A tryptophan sits in a loop of this SixA phosphatase family protein, its broad aromatic ring part of a site that also holds tyrosines, histidines, arginines and several acidic residues. That site was the target for a 67-residue minibinder.

The target sequence: MRVVLMRHGEANWGYHDLGRPLTTMGMQQAGFAARHIARYVTEPLLLTSPAARAQQSAQIIAVELGVEPIVMNEIYYGDEDDLCRLVTSFTDPQIVVVGHMPTVLAAAENLVTDEESHRVRAVGGAPATHWIIDRAPNSPTRSGTLVAAGAPTLS

The starting binder sequence: HISEEELQRRIEKFEERLKEEILDDLNVDSAKVVVYRDNEGKLRLNIQVKKGGEVKEIEYPFEIKPL

Computed backbone of the complex, before any changes:
Amino acid sequence: MRVVLMRHGEANWGYHDLGRPLTTMGMQQAGFAARHIARYVTEPLLLTSPAARAQQSAQIIAVELGVEPIVMNEIYYGDEDDLCRLVTSFTDPQIVVVGHMPTVLAAAENLVTDEESHRVRAVGGAPATHWIIDRAPNSPTRSGTLVAAGAPTLS
Amino acid sequence: HISEEELQRRIEKFEERLKEEILDDLNVDSAKVVVYRDNEGKLRLNIQVKKGGEVKEIEYPFEIKPL
């Protein structure tokens, strides 16, 4: 199975945390991430945090891939163990998750082998950073391979 | 279904995670994130941020959903 973990794009202030929206730059970052992710997946299961910034990022991905996002409260409220459990609970061959730092990074580290962990962390955690990981279905954590990663460079 | 100890652990991890996200997202000098129970026993989320010596405090209703 292929798992993509992505941090939402740059977000603005808001009246409450769940409602903080993407900035104009955040929308551009999510667009870059969506185009890069599209090189590695076709019609994936698309999951997102309930936070507006995550849902907006996921909607940009949804348009690029022709899928609809599904909101999962665990992506906002849970930790990296909850996120890994969520992802491994599906049998879909390709899953994209739009979530938050540090949870998406920590979950990505936990899905790959110890040898790959430093490569995951080295990507950093800037807005719209994403990790593309292959793992065998029903395999334990710490068994996957980092296929690709991206962080938007806007000039 | 969730024990009081596990709820407190999840609260503390959520506080730490959100604090790190706020510091990164909003480029502020410091952030404090506290989940507490109000007088009715309901969970509330208080966020304080400091930027350039100014403090902004924001309070929200808060729920932890079962996982």

In each round, a script made changes to the working design, meaning the best binder so far. All structures and binding effects here were predicted, and nothing was measured.

## Round 1: Lys13 and Asp25

Changing lysine 13 to glutamate and aspartate 25 to valine, both in the binder's first helix, gave a variant that underperformed the starting design in silico. One change reversed a charge and the other removed one. Neither binder could be placed reliably on the target, so no contact explained the result.

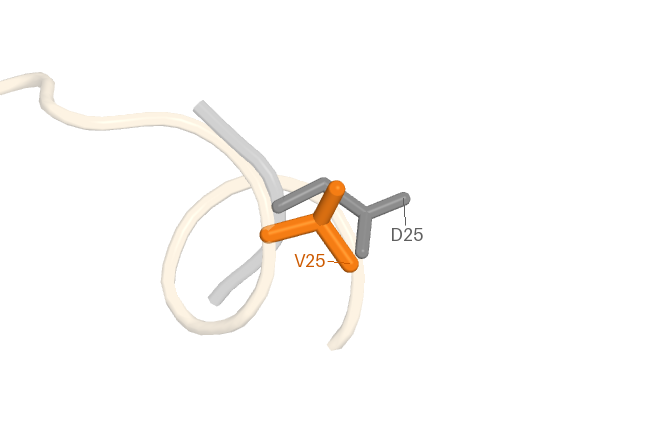
Aspartate 25 to valine, with the old binder laid onto the new pose, the old side chain gray and the new one orange; target residues, blue elsewhere, were too distant to draw. Throughout, dashed lines are the polar contacts of just the one model drawn; the text follows the consensus of the predictions, so the two can differ.

## Round 2: Arg17 and Glu63

Arginine 17 to methionine in the helix, paired with glutamate 63 to arginine in a loop, also underperformed. The binder's position remained uncertain, leaving the cause unknown.

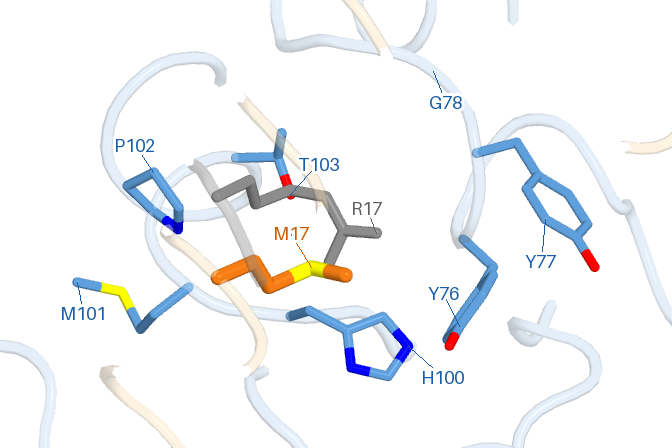
Arginine 17 to methionine, near target Tyr76, Tyr77, Gly78 and Pro102.

## Round 3: Glu20 and Asp25

With glutamate 20 changed to leucine and aspartate 25 to glutamine, the binder again underperformed the start in silico. The helix had lost two negative charges, but there was no trustworthy complex to show whether they mattered.

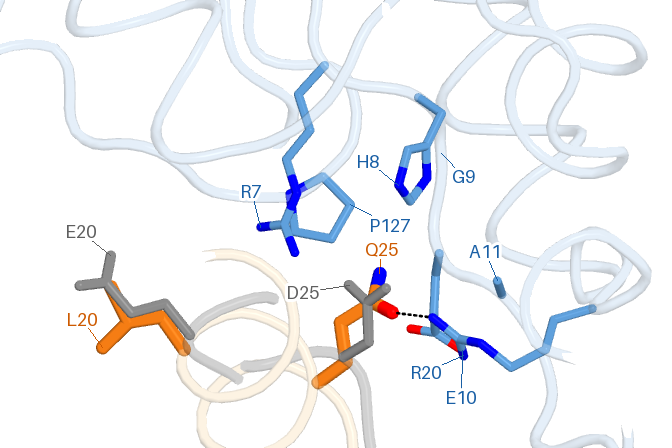
Glutamate 20 to leucine and aspartate 25 to glutamine, near target Arg7, His8 and Arg20.

## Round 4: Val49 and Lys65

Valine 49 to isoleucine and lysine 65 to glutamate left computed performance about level. Neither the slightly larger side chain in the second strand nor the reversed loop charge settled the binder onto the target, and the starting sequence stayed.

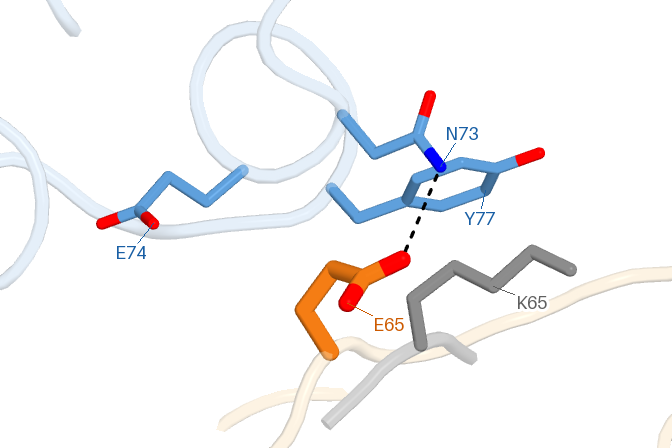
Lysine 65 to glutamate, beside target Asn73, Glu74 and Tyr77.

## Round 5: Arg17 and Tyr60

A variant carrying arginine 17 to lysine and tyrosine 60 to alanine roughly matched the start in silico. Its Lys17 hydrogen bonded to the backbone of target Tyr76 and Gly78, while Ala60, in the third strand, grazed target His16. These contacts brought no clear advantage, and the changes were dropped.

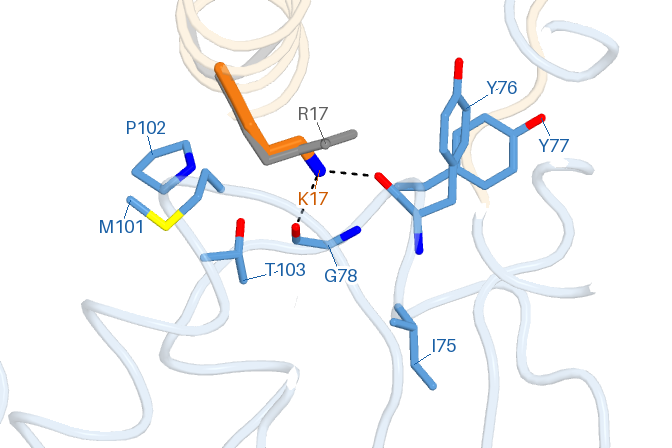
Arginine 17 to lysine, with target Tyr76, Tyr77 and Gly78.

## Round 6: Leu18 and Phe62

Leucine 18 to lysine and phenylalanine 62 to methionine together outperformed the start in silico, giving a new working design with a defined position on the target. From the helix, Lys18 lay against target Asp17 and Tyr76, forming a salt bridge with the former and a hydrogen bond with the latter. In the binder's loop, Met62 rested on target Tyr77.

Lysine offers a hydrocarbon stem, as leucine does, but adds a charged tip. Pairing that tip with the aspartate plausibly outweighed repulsion from nearby target Arg53, although neither change was tested alone.

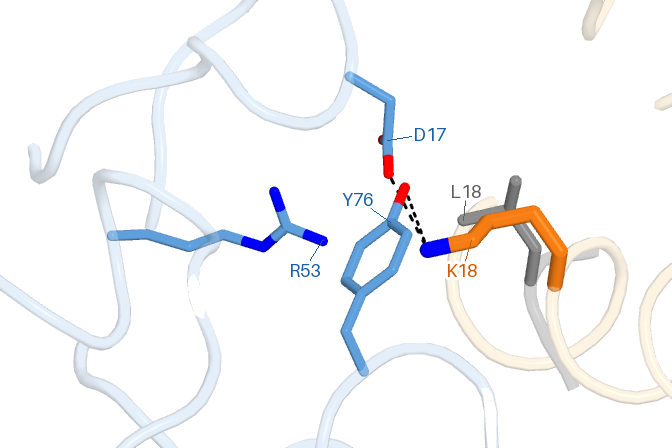
Leucine 18 to lysine, among target Asp17, Arg53 and Tyr76.

## Round 7: Leu45 and Ile58

The next pair, leucine 45 to alanine and isoleucine 58 to methionine, underperformed the new working design. In the binder's strands, Leu45 had only brushed target Asp17 and Tyr76, while Ile58 had packed against target Trp13 and His16. The variant had no dependable placement. Shrinking the leucine may have loosened the binder's own fold, or flexible methionine may have fitted the rings less well.

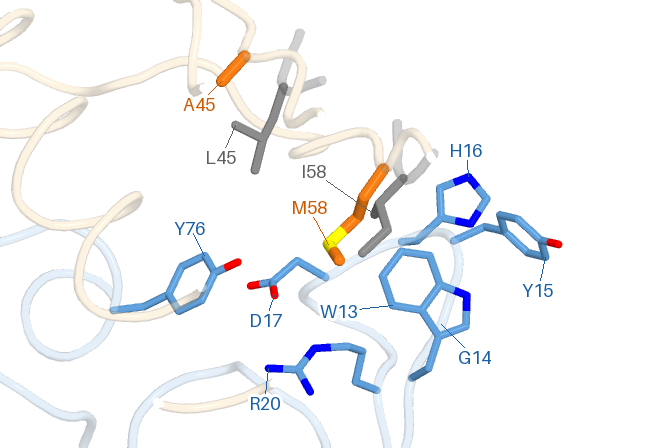
Leucine 45 to alanine and isoleucine 58 to methionine, with target Trp13, His16, Asp17 and Tyr76.

## Round 8: Arg17 and Lys18

Changing arginine 17 to lysine and lysine 18 to phenylalanine made the binder underperform by a wide margin in silico. Its Arg17 had hydrogen bonded to the backbone of target Tyr77 and Gly78 and leaned on Asp79, but now the whole arrangement became uncertain. Because lysine at 17 had been tolerated in round 5, suspicion fell more on phenylalanine, which cannot form a salt bridge with target Asp17.

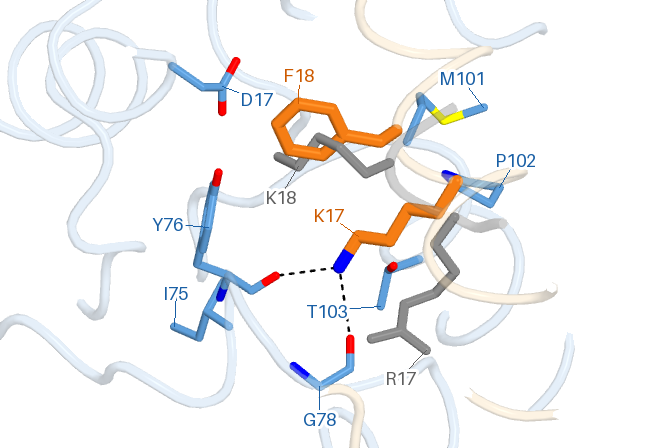
Arginine 17 to lysine and lysine 18 to phenylalanine, near target Asp17, Tyr76 and Gly78.

## Round 9: Asp24 and Glu63

Aspartate 24 to leucine, made alongside glutamate 63 to aspartate, underperformed in silico. On the helix, position 24 traded a salt bridge with target Arg7 for packing against target Met101. In the loop, position 63 lost a backbone hydrogen bond to target Tyr77 and kept only a glancing contact. The new hydrophobic contact apparently did not repay the polar losses.

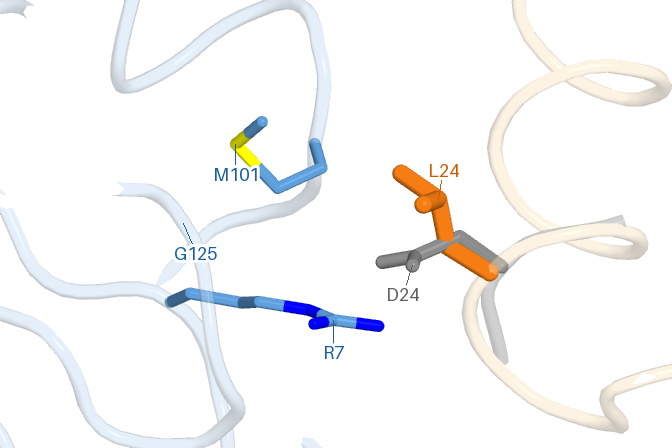
Aspartate 24 to leucine, with target Arg7 and Met101.

## Round 10: Leu26 and Lys65

The binder also underperformed with leucine 26 changed to isoleucine and lysine 65 to arginine. Its helix met target Trp13 and Arg20 with either residue at 26. Arg65 lost the lysine's faint contact with target Asn73, while binder Leu67 gained one with target Asp82. These small shifts offered no clear explanation.

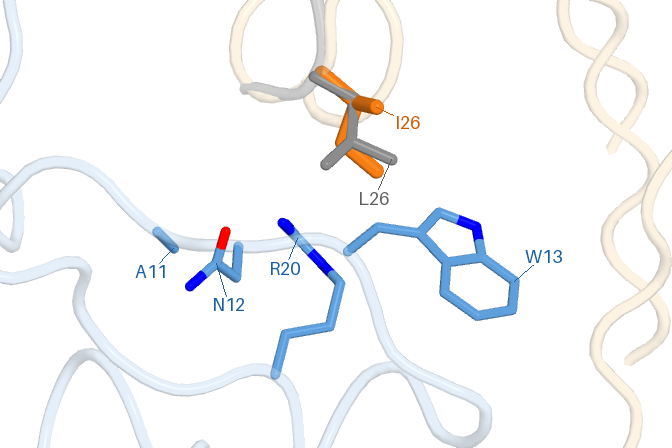
Leucine 26 to isoleucine, beside target Trp13 and Arg20.

## Round 11: Asp24 and Tyr60

Aspartate 24 to glutamate and tyrosine 60 to lysine heavily underperformed in silico. Binder Asp24 had paired with target Arg7, and Tyr60 had covered target His16 and Asp17, whereas the variant could not be positioned with confidence. A longer acid may have spoiled the salt bridge's geometry, or lysine may have suited the His16 loop poorly.

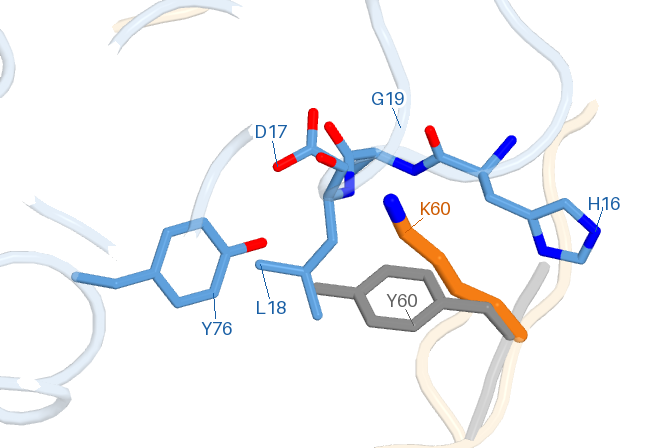
Tyrosine 60 to lysine, with the variant laid onto the earlier design's pose near target His16, Asp17 and Leu18.

## Round 12: Lys56 and Glu59

Two changes in the third strand, lysine 56 to methionine and glutamate 59 to isoleucine, outperformed the working design in silico and were carried forward. Lys56 had touched target Trp13, and Glu59 had made backbone hydrogen bonds with target Tyr15 and His16. Neither replacement held a lasting contact, and binder Ile58 came away from Trp13 as well. With only binder Leu67 gaining a contact, on target Glu74, the interface did not explain the improvement.

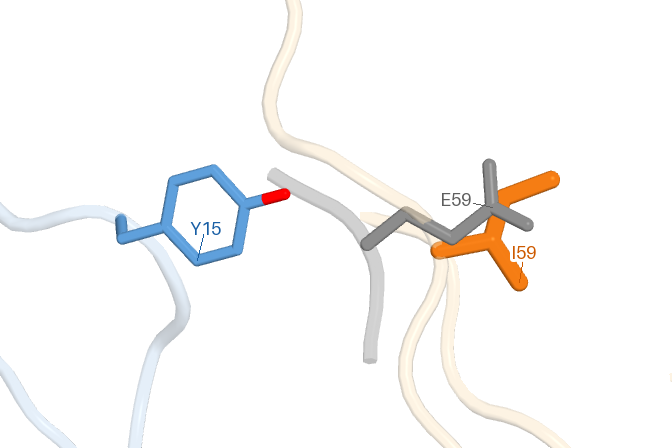
Glutamate 59 to isoleucine, next to target Tyr15.

## Round 13: Phe14 and Glu20

Phenylalanine 14 to tyrosine and glutamate 20 to tyrosine produced a binder that underperformed badly in silico. From the helix, Phe14 had nestled against target Tyr76 and Tyr77, and Glu20 against target Pro102. No reliable pose survived. An added hydroxyl can be costly in a snug aromatic cluster, though the bulky new ring at 20 could equally have been responsible.

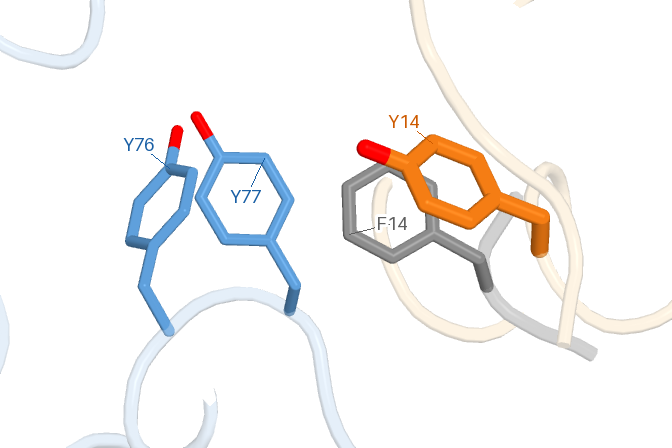
Phenylalanine 14 to tyrosine, beside target Tyr76 and Tyr77.

## Round 14: Met56, Tyr60 and Met62

This round changed methionine 56 to arginine, tyrosine 60 to glutamate and methionine 62 back to phenylalanine. The trio outperformed in silico and entered the working design.

Neither methionine had been holding the target consistently, but Arg56 now lay on target Trp13 and Phe62 on target Tyr77. Where Tyr60 had most recently touched target Tyr15, Glu60 packed against His16 and Asp17 and hydrogen bonded to the Asp17 backbone. Binder Ile58 also regained target Trp13 and His16. Arginine and phenylalanine have flat groups that suit aromatic rings, and a carboxylate can accept hydrogen bonds from backbone amides, so all three changes may have helped.

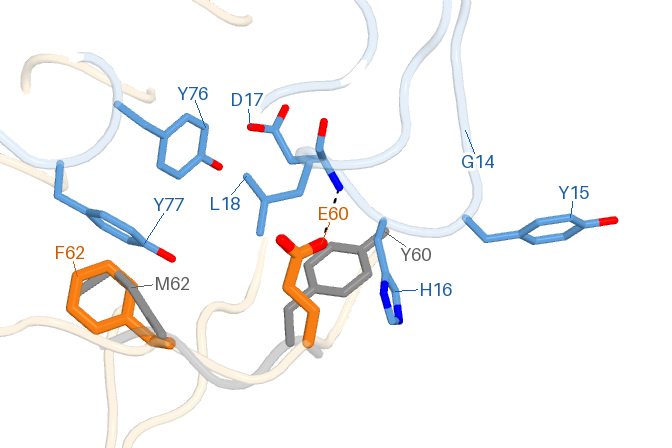
Tyrosine 60 to glutamate and methionine 62 to phenylalanine, with target His16, Asp17 and Tyr77.

## Round 15: Glu21, Ile59 and Glu63

Taken together, glutamate 21 to proline, isoleucine 59 to glutamine and glutamate 63 to asparagine underperformed severely in silico. Binder Glu21 had formed a salt bridge with target Arg53 and a hydrogen bond with His100, while the other two residues had only skimmed the target. Proline was the likeliest reason the binder's placement became uncertain, since it removes the charge and tends to disrupt a helix.

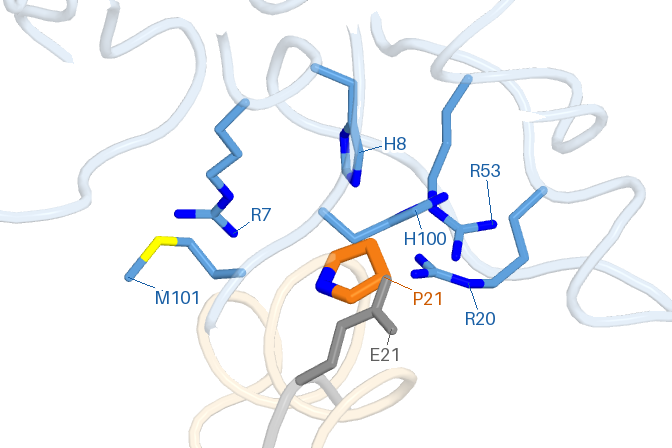
Glutamate 21 to proline, with the variant laid onto the earlier design's pose near target Arg53 and His100.

## Round 16: Arg17 and Asp24

With arginine 17 changed to leucine and aspartate 24 to arginine, the variant greatly underperformed, and its computed pose was unreliable. Leucine's side chain could not replace the hydrogen bonds to the backbone of target Tyr77 and Gly78. Arginine at 24 would also put a positive charge where an acid had paired with target Arg7. Either could have undermined the helix's hold.

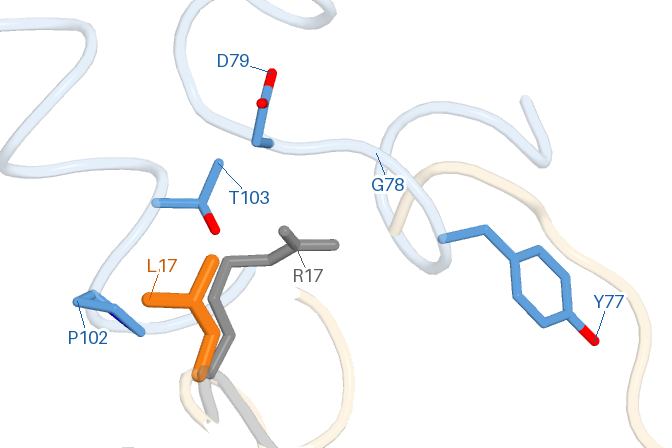
Arginine 17 to leucine, with the variant laid onto the earlier design's pose near target Tyr77, Gly78 and Asp79.

## Round 17: Ile58 and Lys65

Isoleucine 58 to alanine and lysine 65 to valine outperformed the working design in silico, and both were kept. In the binder's loop, Lys65 had lacked a steady partner, whereas Val65 tucked against target Glu74, Tyr77 and Asp82. In the strand, Ala58 kept the contact with target His16 but gave up Trp13 and Tyr15.

Elsewhere, binder Val28 reached target Trp13, Glu60 hydrogen bonded to the backbone of target Leu18, and the Pro61 backbone bonded to target Tyr77. Binder Lys18 stopped packing against target Asp17 but retained the salt bridge. The smaller side chains may have let the strand and loop settle into a better fit.

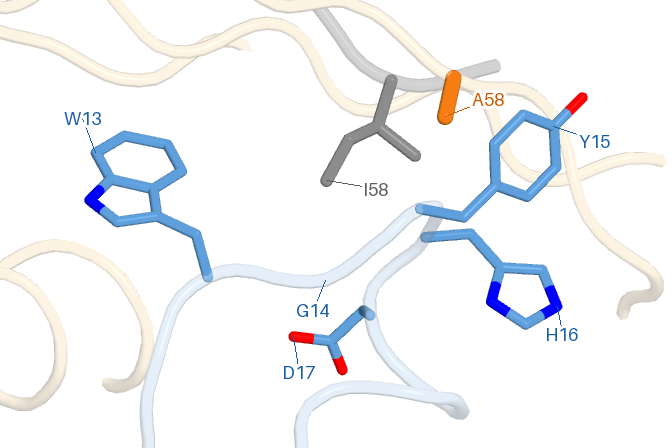
Isoleucine 58 to alanine, with target Trp13, Tyr15 and His16.

## Round 18: Lys18 and Glu60

Changing lysine 18 to arginine and glutamate 60 to arginine left the binder far underperforming in silico. Arg18 hydrogen bonded to the backbone of target Tyr76, but lost the salt bridge with Asp17 while staying near the positive Arg53. Arg60 touched target Leu18 without the glutamate's hydrogen bonds to that loop, and binder Pro61 lost its bond to target Tyr77. New contacts from binder Glu21, Ile22 and Lys51 apparently could not compensate.

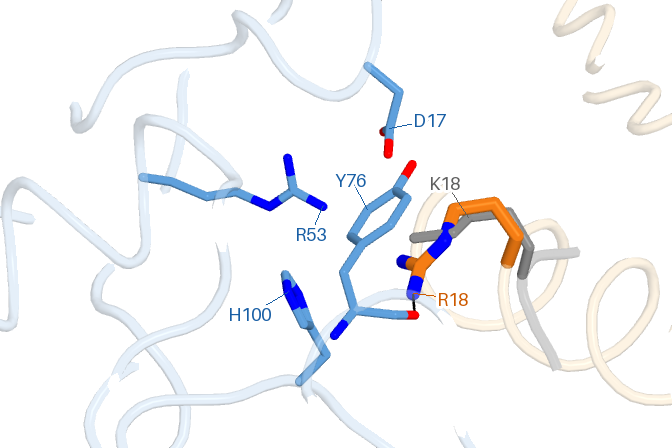
Lysine 18 to arginine, among target Asp17, Arg53, Tyr76 and His100.

## Round 19: Lys18 and Val65

Lysine 18 to phenylalanine with valine 65 to arginine also underperformed by a large margin in silico. Phe18 packed against target Asp17 and Tyr76 but offered no charge to pair with the acid. Arg65 lost the valine's packing, binder Val28 left target Trp13, and Pro61 lost its hydrogen bond. These losses seemed to outweigh gains that included a salt bridge between binder Lys13 and target Glu80.

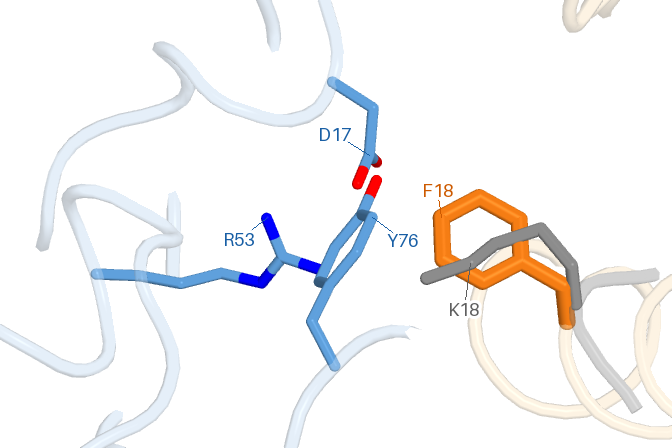
Lysine 18 to phenylalanine, with target Asp17, Arg53 and Tyr76.

## The resulting design

The working design from round 17 was the best overall, far outperforming the start in silico with a confidently predicted interface. It differed from the start in carrying Lys18, Arg56, Ala58, Ile59, Glu60 and Val65.

Its sequence: HISEEELQRRIEKFEERKKEEILDDLNVDSAKVVVYRDNEGKLRLNIQVKKGGEVREAIEPFEIVPL

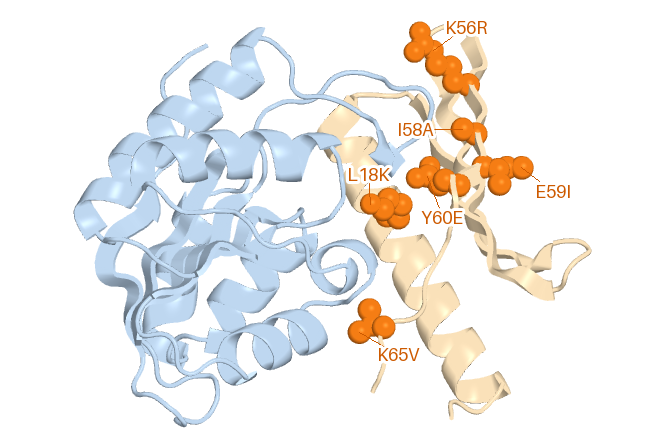
The whole final complex, with the target pale blue, the binder pale orange and side chains that differ from the start as orange spheres.

## What this target wants from a binder

Because changes always came in groups, preferences at single positions remained inferences. Along the binder's helix, the predictions favored acids facing the target's arginines: Glu21 with Arg53, Asp24 with Arg7, and Asp25 with Arg7, Arg20 and Arg53. They also favored arginine at 17, to hydrogen bond with the backbone of target Tyr77 and Gly78, and lysine at 18, to lie against target Tyr76 while pairing with Asp17.

Around these polar contacts, the favored binder covered the target's aromatic rings. Its Leu26, Val28, Val49 and Arg56 gathered on Trp13, while its Phe14, Phe62 and compact Val65 met Tyr77. Along the target's His16 loop, the predictions favored a small residue at 58 and glutamate at 60, which bonded to the backbone despite the nearby negative charge of target Asp17.

The predictions argued against variants that removed the helix's interface acids, lengthened Asp24, put proline at 21 or tyrosine at 14, or made position 17 or 18 hydrophobic. They also disfavored those that introduced a positive charge at 60 or arginine at 65. At 18, even arginine failed to keep the modelled salt bridge, suggesting that this target needs a side chain's shape and reach to match as well as its charge.